Side-chain replacements in a minibinder against nitrogen regulatory protein PII

The target is nitrogen regulatory protein PII from Methanomicrobiales, with the sequence: MKTLKLVRALFPPDKITIITAALEENGFFRMLFTPVEGTAKRHSSSFFACRSFRDSNLLPWIQLEMVVDYSRTDELISTLMDTCQARGIDIHIHILPVEKAIFPGNGEIPDDSLAGGSSGITV

The starting minibinder has the sequence: MRRRILRMFEKGEHDSDALVELLDFMVEAVEEGRVSIEELREILSGSLMGRLTFQMMMMRYRRRHP

Modelled complex:
Amino acid sequence: MKTLKLVRALFPPDKITIITAALEENGFFRMLFTPVEGTAKRHSSSFFACRSFRDSNLLPWIQLEMVVDYSRTDELISTLMDTCQARGIDIHIHILPVEKAIFPGNGEIPDDSLAGGSSGITV
Amino acid sequence: MRRRILRMFEKGEHDSDALVELLDFMVEAVEEGRVSIEELREILSGSLMGRLTFQMMMMRYRRRHP
């Protein structure tokens, strides 16, 4: 029985190239990206009024998700943290259990369907 | 228009404030008829970051034009 984790990372969009390169260098490939928006202190205390009629309190972020065997979770977290701490990159990491993963075909979890597999989508 | 967007995109790849400026610029340009959504899709199609940037622009655009 395989124990799977969903590793979710949220980071500024301008860091995507650095983060994905580090992940690929360490053998993590099947990455899913979702652009998201979050509320933040985009306008510091020096700003008095929103001058844009475009949601000035919503800032762009990238949500990266990878499903991995639990045995590789620490390596994945370390790759993310080592990359981001050295560069002062604001990153949030969530680890979620995956109750079950189902793939079309024979119902087995192919090794290459996990982020730690030998083939996958690269950036 | 194409060259301006690509210059702003290159800056936005390494600067989140510049990225927000690009997103706002693209939405305004579409609203004013200076560029089409399909042109923007083609201009930004060459990289993962470019395709994500296009999606971010569309999220902002759709919010204003449901």

All structures and outcomes here are predicted rather than measured, and real binding may differ.

The first design puts phenylalanine in place of binder Leu52 and is predicted to destabilize the complex severely. The leucine, on helix 4, rests against target Phe33, Pro35 and Ile62, whereas the variant cannot be placed reliably on the target. The rigid ring may fit poorly among its present neighbors. The starting binder remains the parent sequence, the best so far, from which each design is made and against which it is judged.

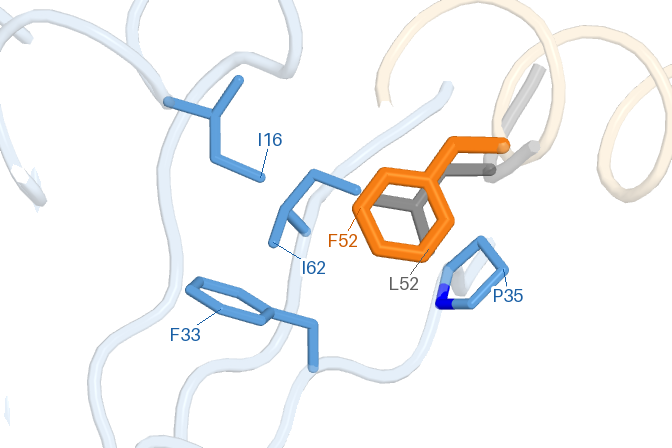
Phenylalanine (orange) in place of binder Leu52 (gray), with target Ile16, Phe33, Pro35 and Ile62 in blue. In every panel, a dashed line is a polar contact in that particular model; the text counts only contacts that most of the models share.

With aspartate in place of Leu48 and glutamine in place of Leu52, the binder underperforms badly in silico. The leucines together cover target Ile16, Phe33, Pro35 and Ile62, and without them no dependable complex emerges. Polar groups probably suit this hydrophobic patch poorly, although the two effects cannot be separated.

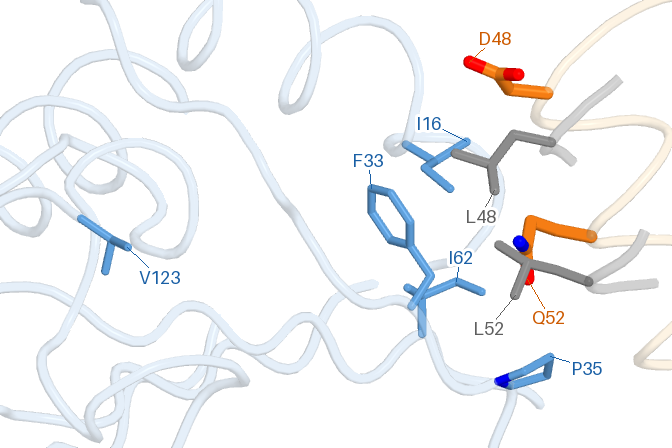
Aspartate and glutamine in place of binder Leu48 and Leu52, with target Ile16, Phe33, Pro35 and Ile62.

Isoleucine in place of binder Leu48 is computed to be unfavorable. Leucine lies against target Ile16 and Phe33, but isoleucine only grazes Ile16. Since the isomers are similarly hydrophobic, shape is the likely cause: branching nearer the backbone leaves less bulk at the tip.

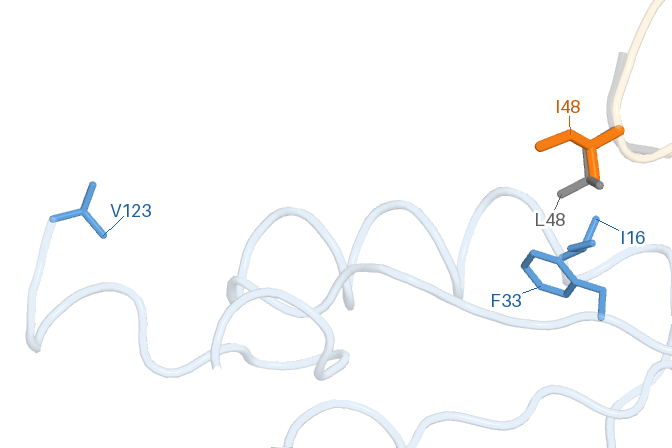
Isoleucine in place of binder Leu48, with target Ile16, Phe33 and Val123.

Aspartate in place of Leu48, on its own, makes the binder far less likely to bind, by the model. The contacts with target Ile16 and Phe33 give way to an uncertain placement, plausibly because a short, charged side chain is costly to bury against nonpolar ones. This replacement alone could account for the result of the earlier pair.

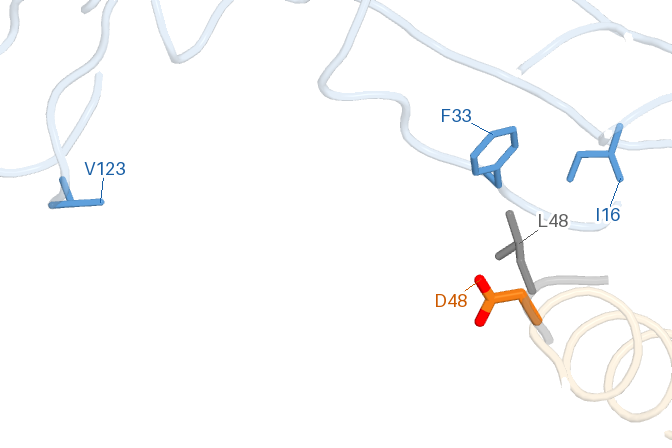
Aspartate in place of binder Leu48, with target Ile16, Phe33 and Val123.

When the binder carries glutamine in place of Glu28 and methionine in place of Gln55, the modelled interface deteriorates. Position 28, on helix 2, loses its salt bridge to target Arg54, while methionine preserves the contact of Gln55 with target Pro35. Binder Arg64 also ceases to sit near the like charge of Arg54. Neither replacement can be singled out as the cause.

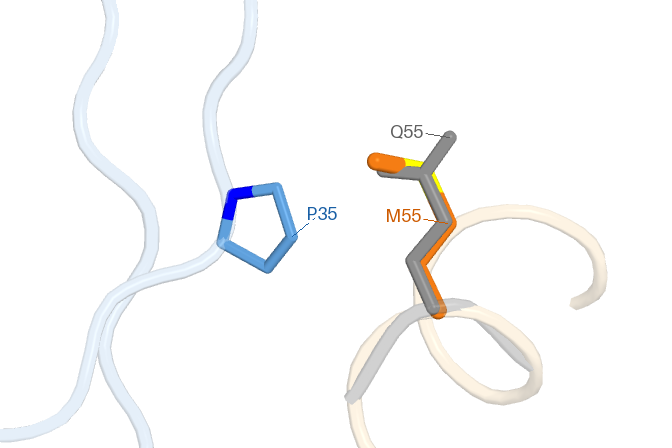
Methionine in place of binder Gln55, with target Pro35.

Valine in place of binder Leu48, with histidine in place of Arg60, is computed to be strongly unfavorable. In the parent sequence, Leu48 meets target Ile16 and Phe33, and Arg60 forms a salt bridge with target Glu37; the variant has no trustworthy bound arrangement. Both new side chains are shorter and histidine is mostly uncharged, so either could be responsible.

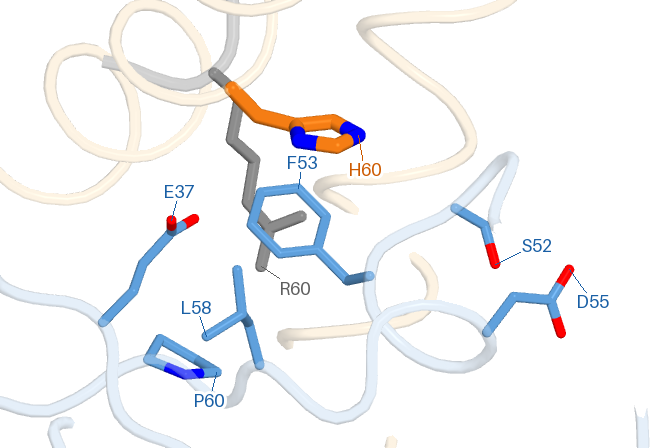
Histidine in place of binder Arg60, with target Glu37, Asp55, Leu58 and Pro60.

A design with proline in place of binder Ser16 and alanine in place of Val20 is predicted to destabilize the complex greatly. On helix 2, Ser16 hydrogen bonds to target Asp14 through both backbone and side chain, and Val20 touches target Pro60. After the change, the model cannot position the binder with confidence. Proline has neither an amide hydrogen nor a hydroxyl, and alanine offers less nonpolar surface, so both may contribute.

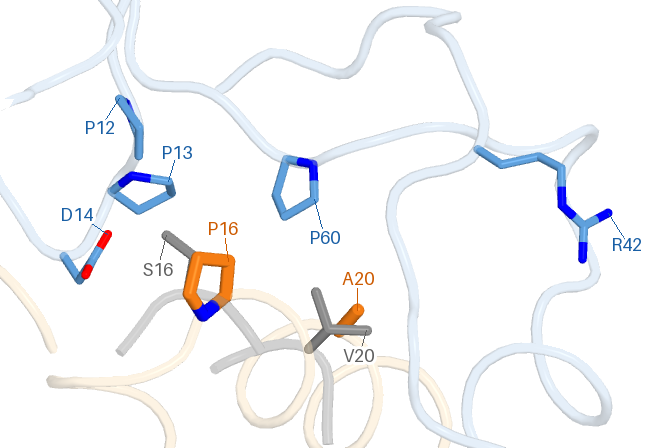
Proline and alanine in place of binder Ser16 and Val20, with target Pro13, Asp14 and Pro60.

Phenylalanine in place of Gly12, on binder helix 1, underperforms by a wide margin in silico. Glycine hardly reaches target Asp14, whereas the ring lies against both Pro13 and Asp14, and binder Leu19 gains contact with target Pro60. However, the backbones of binder Asp15 and Ser16 lose their hydrogen bonds to Asp14. The added packing apparently fails to repay that loss.

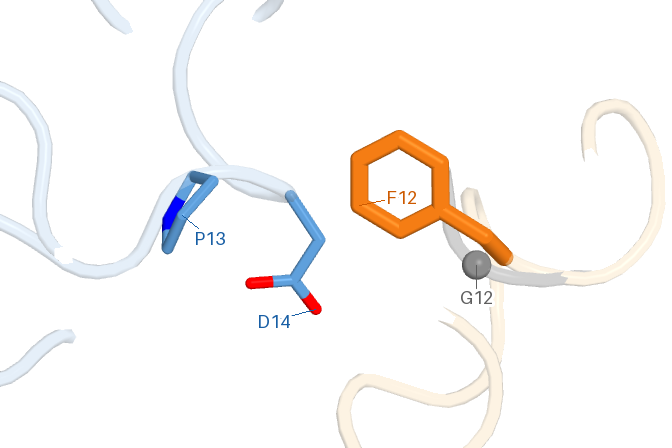
Phenylalanine in place of binder Gly12, with target Pro13 and Asp14.

With glutamate in place of Val20 and glycine in place of Glu31, the binder is less likely to bind, by the model. Position 20 still touches target Pro60, but position 31 gives up its salt bridge to target Arg54. Further away, binder Met56 parts from target Pro35 and Ile62, and binder Arg60 from target Glu37. A charge against proline or a flexible glycine in helix 2 might disturb how helix 4 is seated.

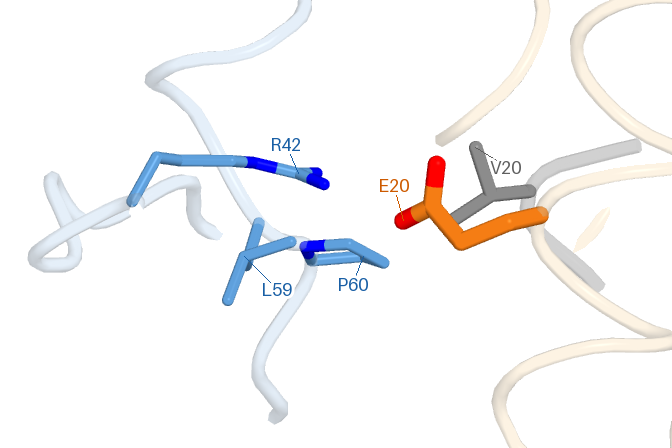
Glutamate in place of binder Val20, with target Arg42, Leu59 and Pro60.

Histidine in place of binder Gly12 and tryptophan in place of Arg64 together make the modelled interface deteriorate sharply. Histidine finds no lasting partner where glycine brushes target Asp14. Position 64 exchanges its like-charged neighbor, target Arg54, for contact with target Phe53, and binder Met56 loses target Ile62. These modest changes do not explain so large a decline.

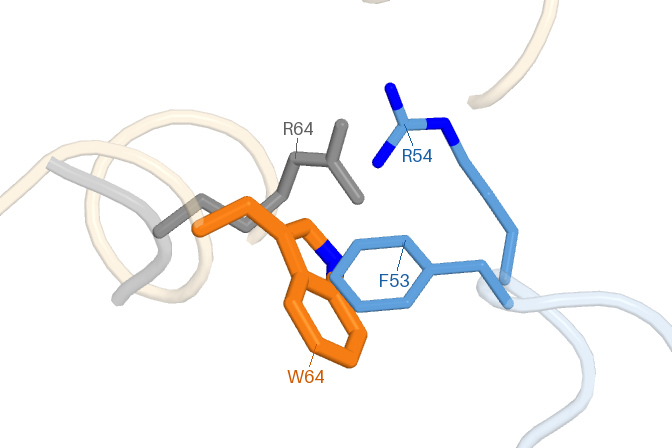
Tryptophan in place of binder Arg64, with target Phe53 and Arg54.

Lysine in place of binder Glu28 is computed to be roughly neutral, and the parent sequence is retained. The salt bridge to target Arg54 disappears, as does the close approach of binder Arg64 to that residue. Either the bridge is worth little or reduced repulsion offsets its loss. Glutamine here comes with the same contact changes, which hints that Met55 contributes to that earlier decline.

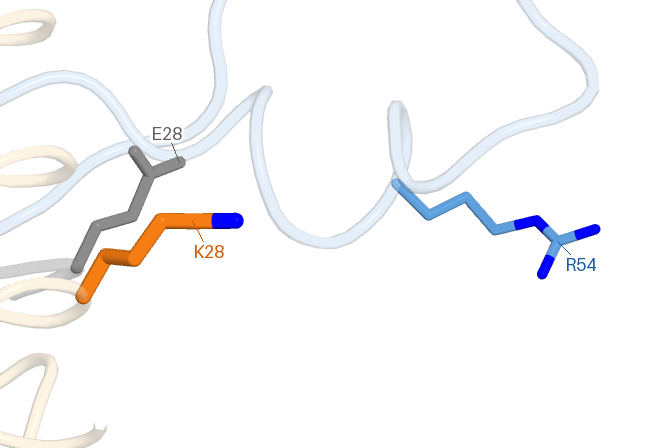
Lysine in place of binder Glu28, with target Arg54.

Aspartate in place of binder Ser16, with phenylalanine in place of Met56, leaves predicted stability about the same, and neither is kept. Aspartate retains the backbone hydrogen bond to target Asp14, leans against that residue and bonds to its backbone, but brings like charges together. Phenylalanine keeps methionine's contacts with target Pro13, Pro35 and Ile62 and adds Pro60 and Trp61. Meanwhile, binder Leu52 loses target Phe33, and binder Arg63 its salt bridge to target Asp55. The gains and losses may cancel.

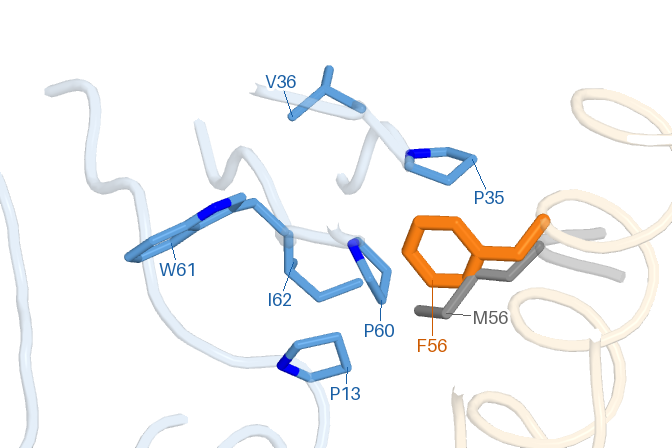
Phenylalanine in place of binder Met56, with target Pro13, Pro35, Pro60, Trp61 and Ile62.

Asparagine in place of binder Ser16 is predicted to stabilize the complex. Like serine, it hydrogen bonds to target Asp14 through backbone and side chain, but it also bonds to the backbone of Asp14 and nestles against the residue. Its neutral amide can both donate and accept hydrogen bonds, which probably provides the close fit of aspartate without the repulsion. Binder Arg64 is also no longer close to target Arg54. This design becomes the parent sequence.

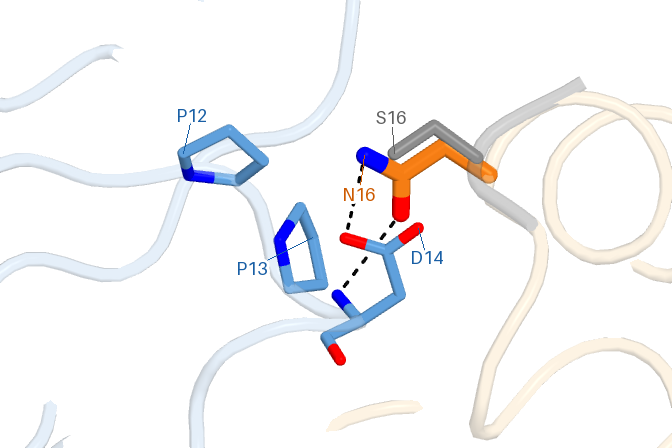
Asparagine in place of binder Ser16, with target Pro12, Pro13 and Asp14.

With phenylalanine in place of Leu52 and tryptophan in place of Met56, the binder outperforms the parent sequence in silico. Phe52 meets target Phe33, Pro35 and Ile62, as leucine does. Trp56 keeps target Pro13, Pro35 and Ile62, reaches Pro60 and hydrogen bonds to the backbone of target Val36, the indole offering a donor that methionine lacks. Binder Leu19 and Gln55 gain contact with target Pro60 and Pro35, respectively. In exchange, binder Leu48 leaves target Ile16 and Phe33, binder Met49 leaves target Pro13, and binder Arg64 again nears target Arg54.

Because Phe52 alone is so unfavorable in the starting binder, its effect seems to depend on context, perhaps on a reseating of helix 4 around Trp56. Tryptophan is not tested alone, so the credit belongs to the pair. Both join Asn16 in the parent sequence.

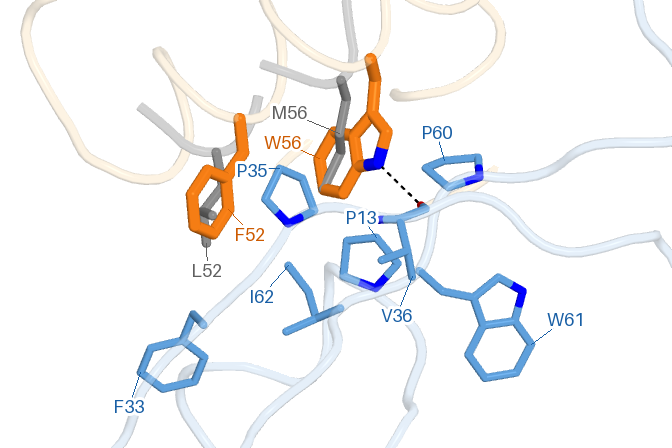
Phenylalanine and tryptophan in place of binder Leu52 and Met56, with target Pro13, Phe33, Pro35, Val36, Pro60 and Ile62.

Leucine in place of binder Met26 and glutamate in place of Gln55 leave the design about as likely to bind, by the model, and are not carried forward. Position 26 has no persistent target contact in either form. Glutamate touches target Pro35 just as glutamine does, presumably because their shapes are alike.

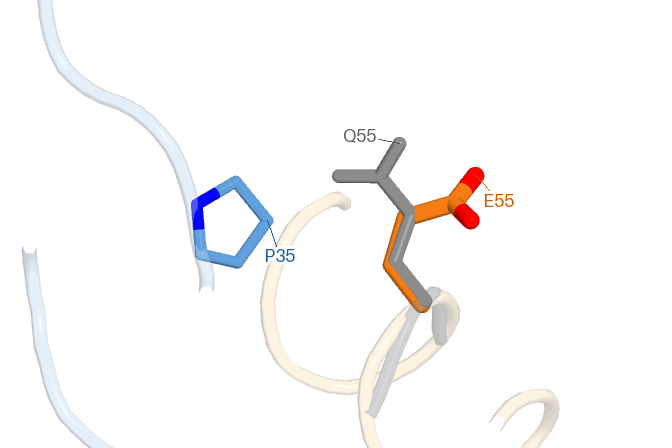
Glutamate in place of binder Gln55, with target Pro35.

Tryptophan in place of Asp15, in the binder loop before helix 2, is computed to be unfavorable. In the current parent sequence, aspartate only skims target Asp14. The indole covers target Pro13 and Asp14, and binder Met49 regains Pro13, but binder Asn16 loses its hydrogen bonds to Asp14. As with phenylalanine at position 12, a bulky ring seems to displace more valuable polar contacts.

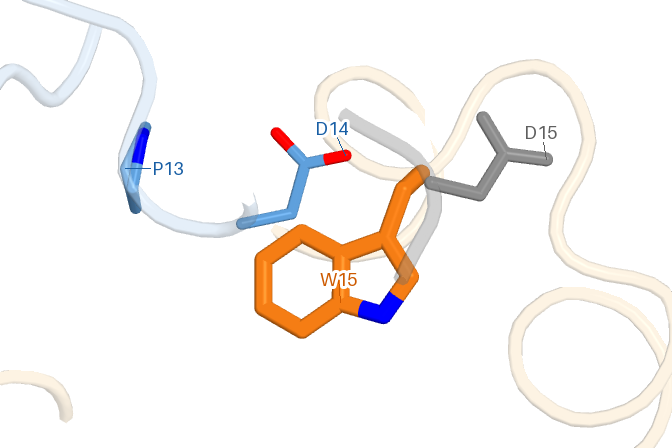
Tryptophan in place of binder Asp15, with target Pro13 and Asp14.

Arginine in place of binder Met49, with isoleucine in place of Trp56, is predicted to destabilize the complex drastically. Met49 lies against target Ile16, and Trp56 spans the surface from target Pro13 to Pro60 while bonding to Val36; the variant has no reliable docked position. A charge beside Ile16, the loss of the indole, or both could be responsible.

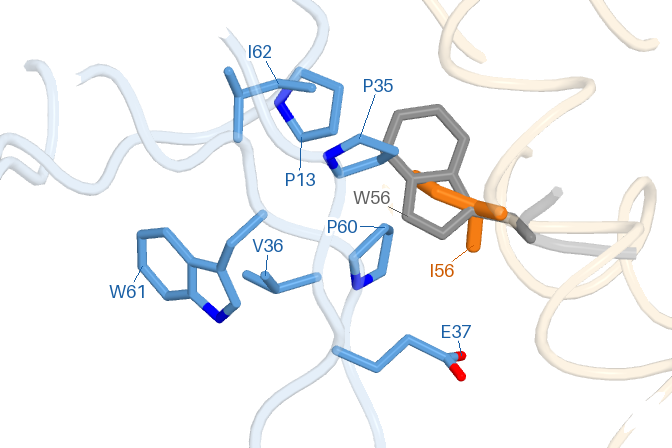
Isoleucine in place of binder Trp56, with target Pro13, Pro35, Val36, Pro60 and Ile62.

The best design overall carries Asn16, Phe52 and Trp56. It far outperforms the starting binder in silico, and its interface is predicted with confidence. Its sequence is: MRRRILRMFEKGEHDNDALVELLDFMVEAVEEGRVSIEELREILSGSLMGRFTFQWMMMRYRRRHP

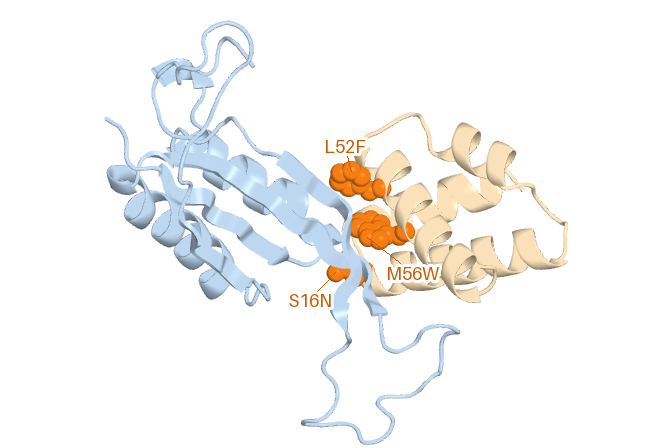
The final complex, with the target in pale blue, the binder in pale orange and the side chains of binder Asn16, Phe52 and Trp56 as orange spheres.

The predictions favor a binder whose helix 4 lays hydrophobic side chains across target Pro13, Ile16, Phe33, Pro35, Pro60 and Ile62. The preferred combination is phenylalanine at binder position 52 with tryptophan at 56, which also bonds to the target backbone; phenylalanine should not be assumed to help alone. Binder Met49 covers target Ile16, while Leu19, Val20 and Leu23 of binder helix 2 gather around target Pro60. Leucine is preferred at binder position 48 in the starting background, although its contacts are absent from the final complex.

Around this core, the model favors a neutral hydrogen-bonding side chain at binder position 16, with asparagine the best of those tried against target Asp14. The best design also keeps binder Arg60 and Arg63 paired with target Glu37, whereas the salt bridge from binder Glu28 appears dispensable. The predictions argue against polar or smaller residues on the hydrophobic face, and against bulky rings at binder positions 12 and 15, where added contact can cost the hydrogen bonds to target Asp14.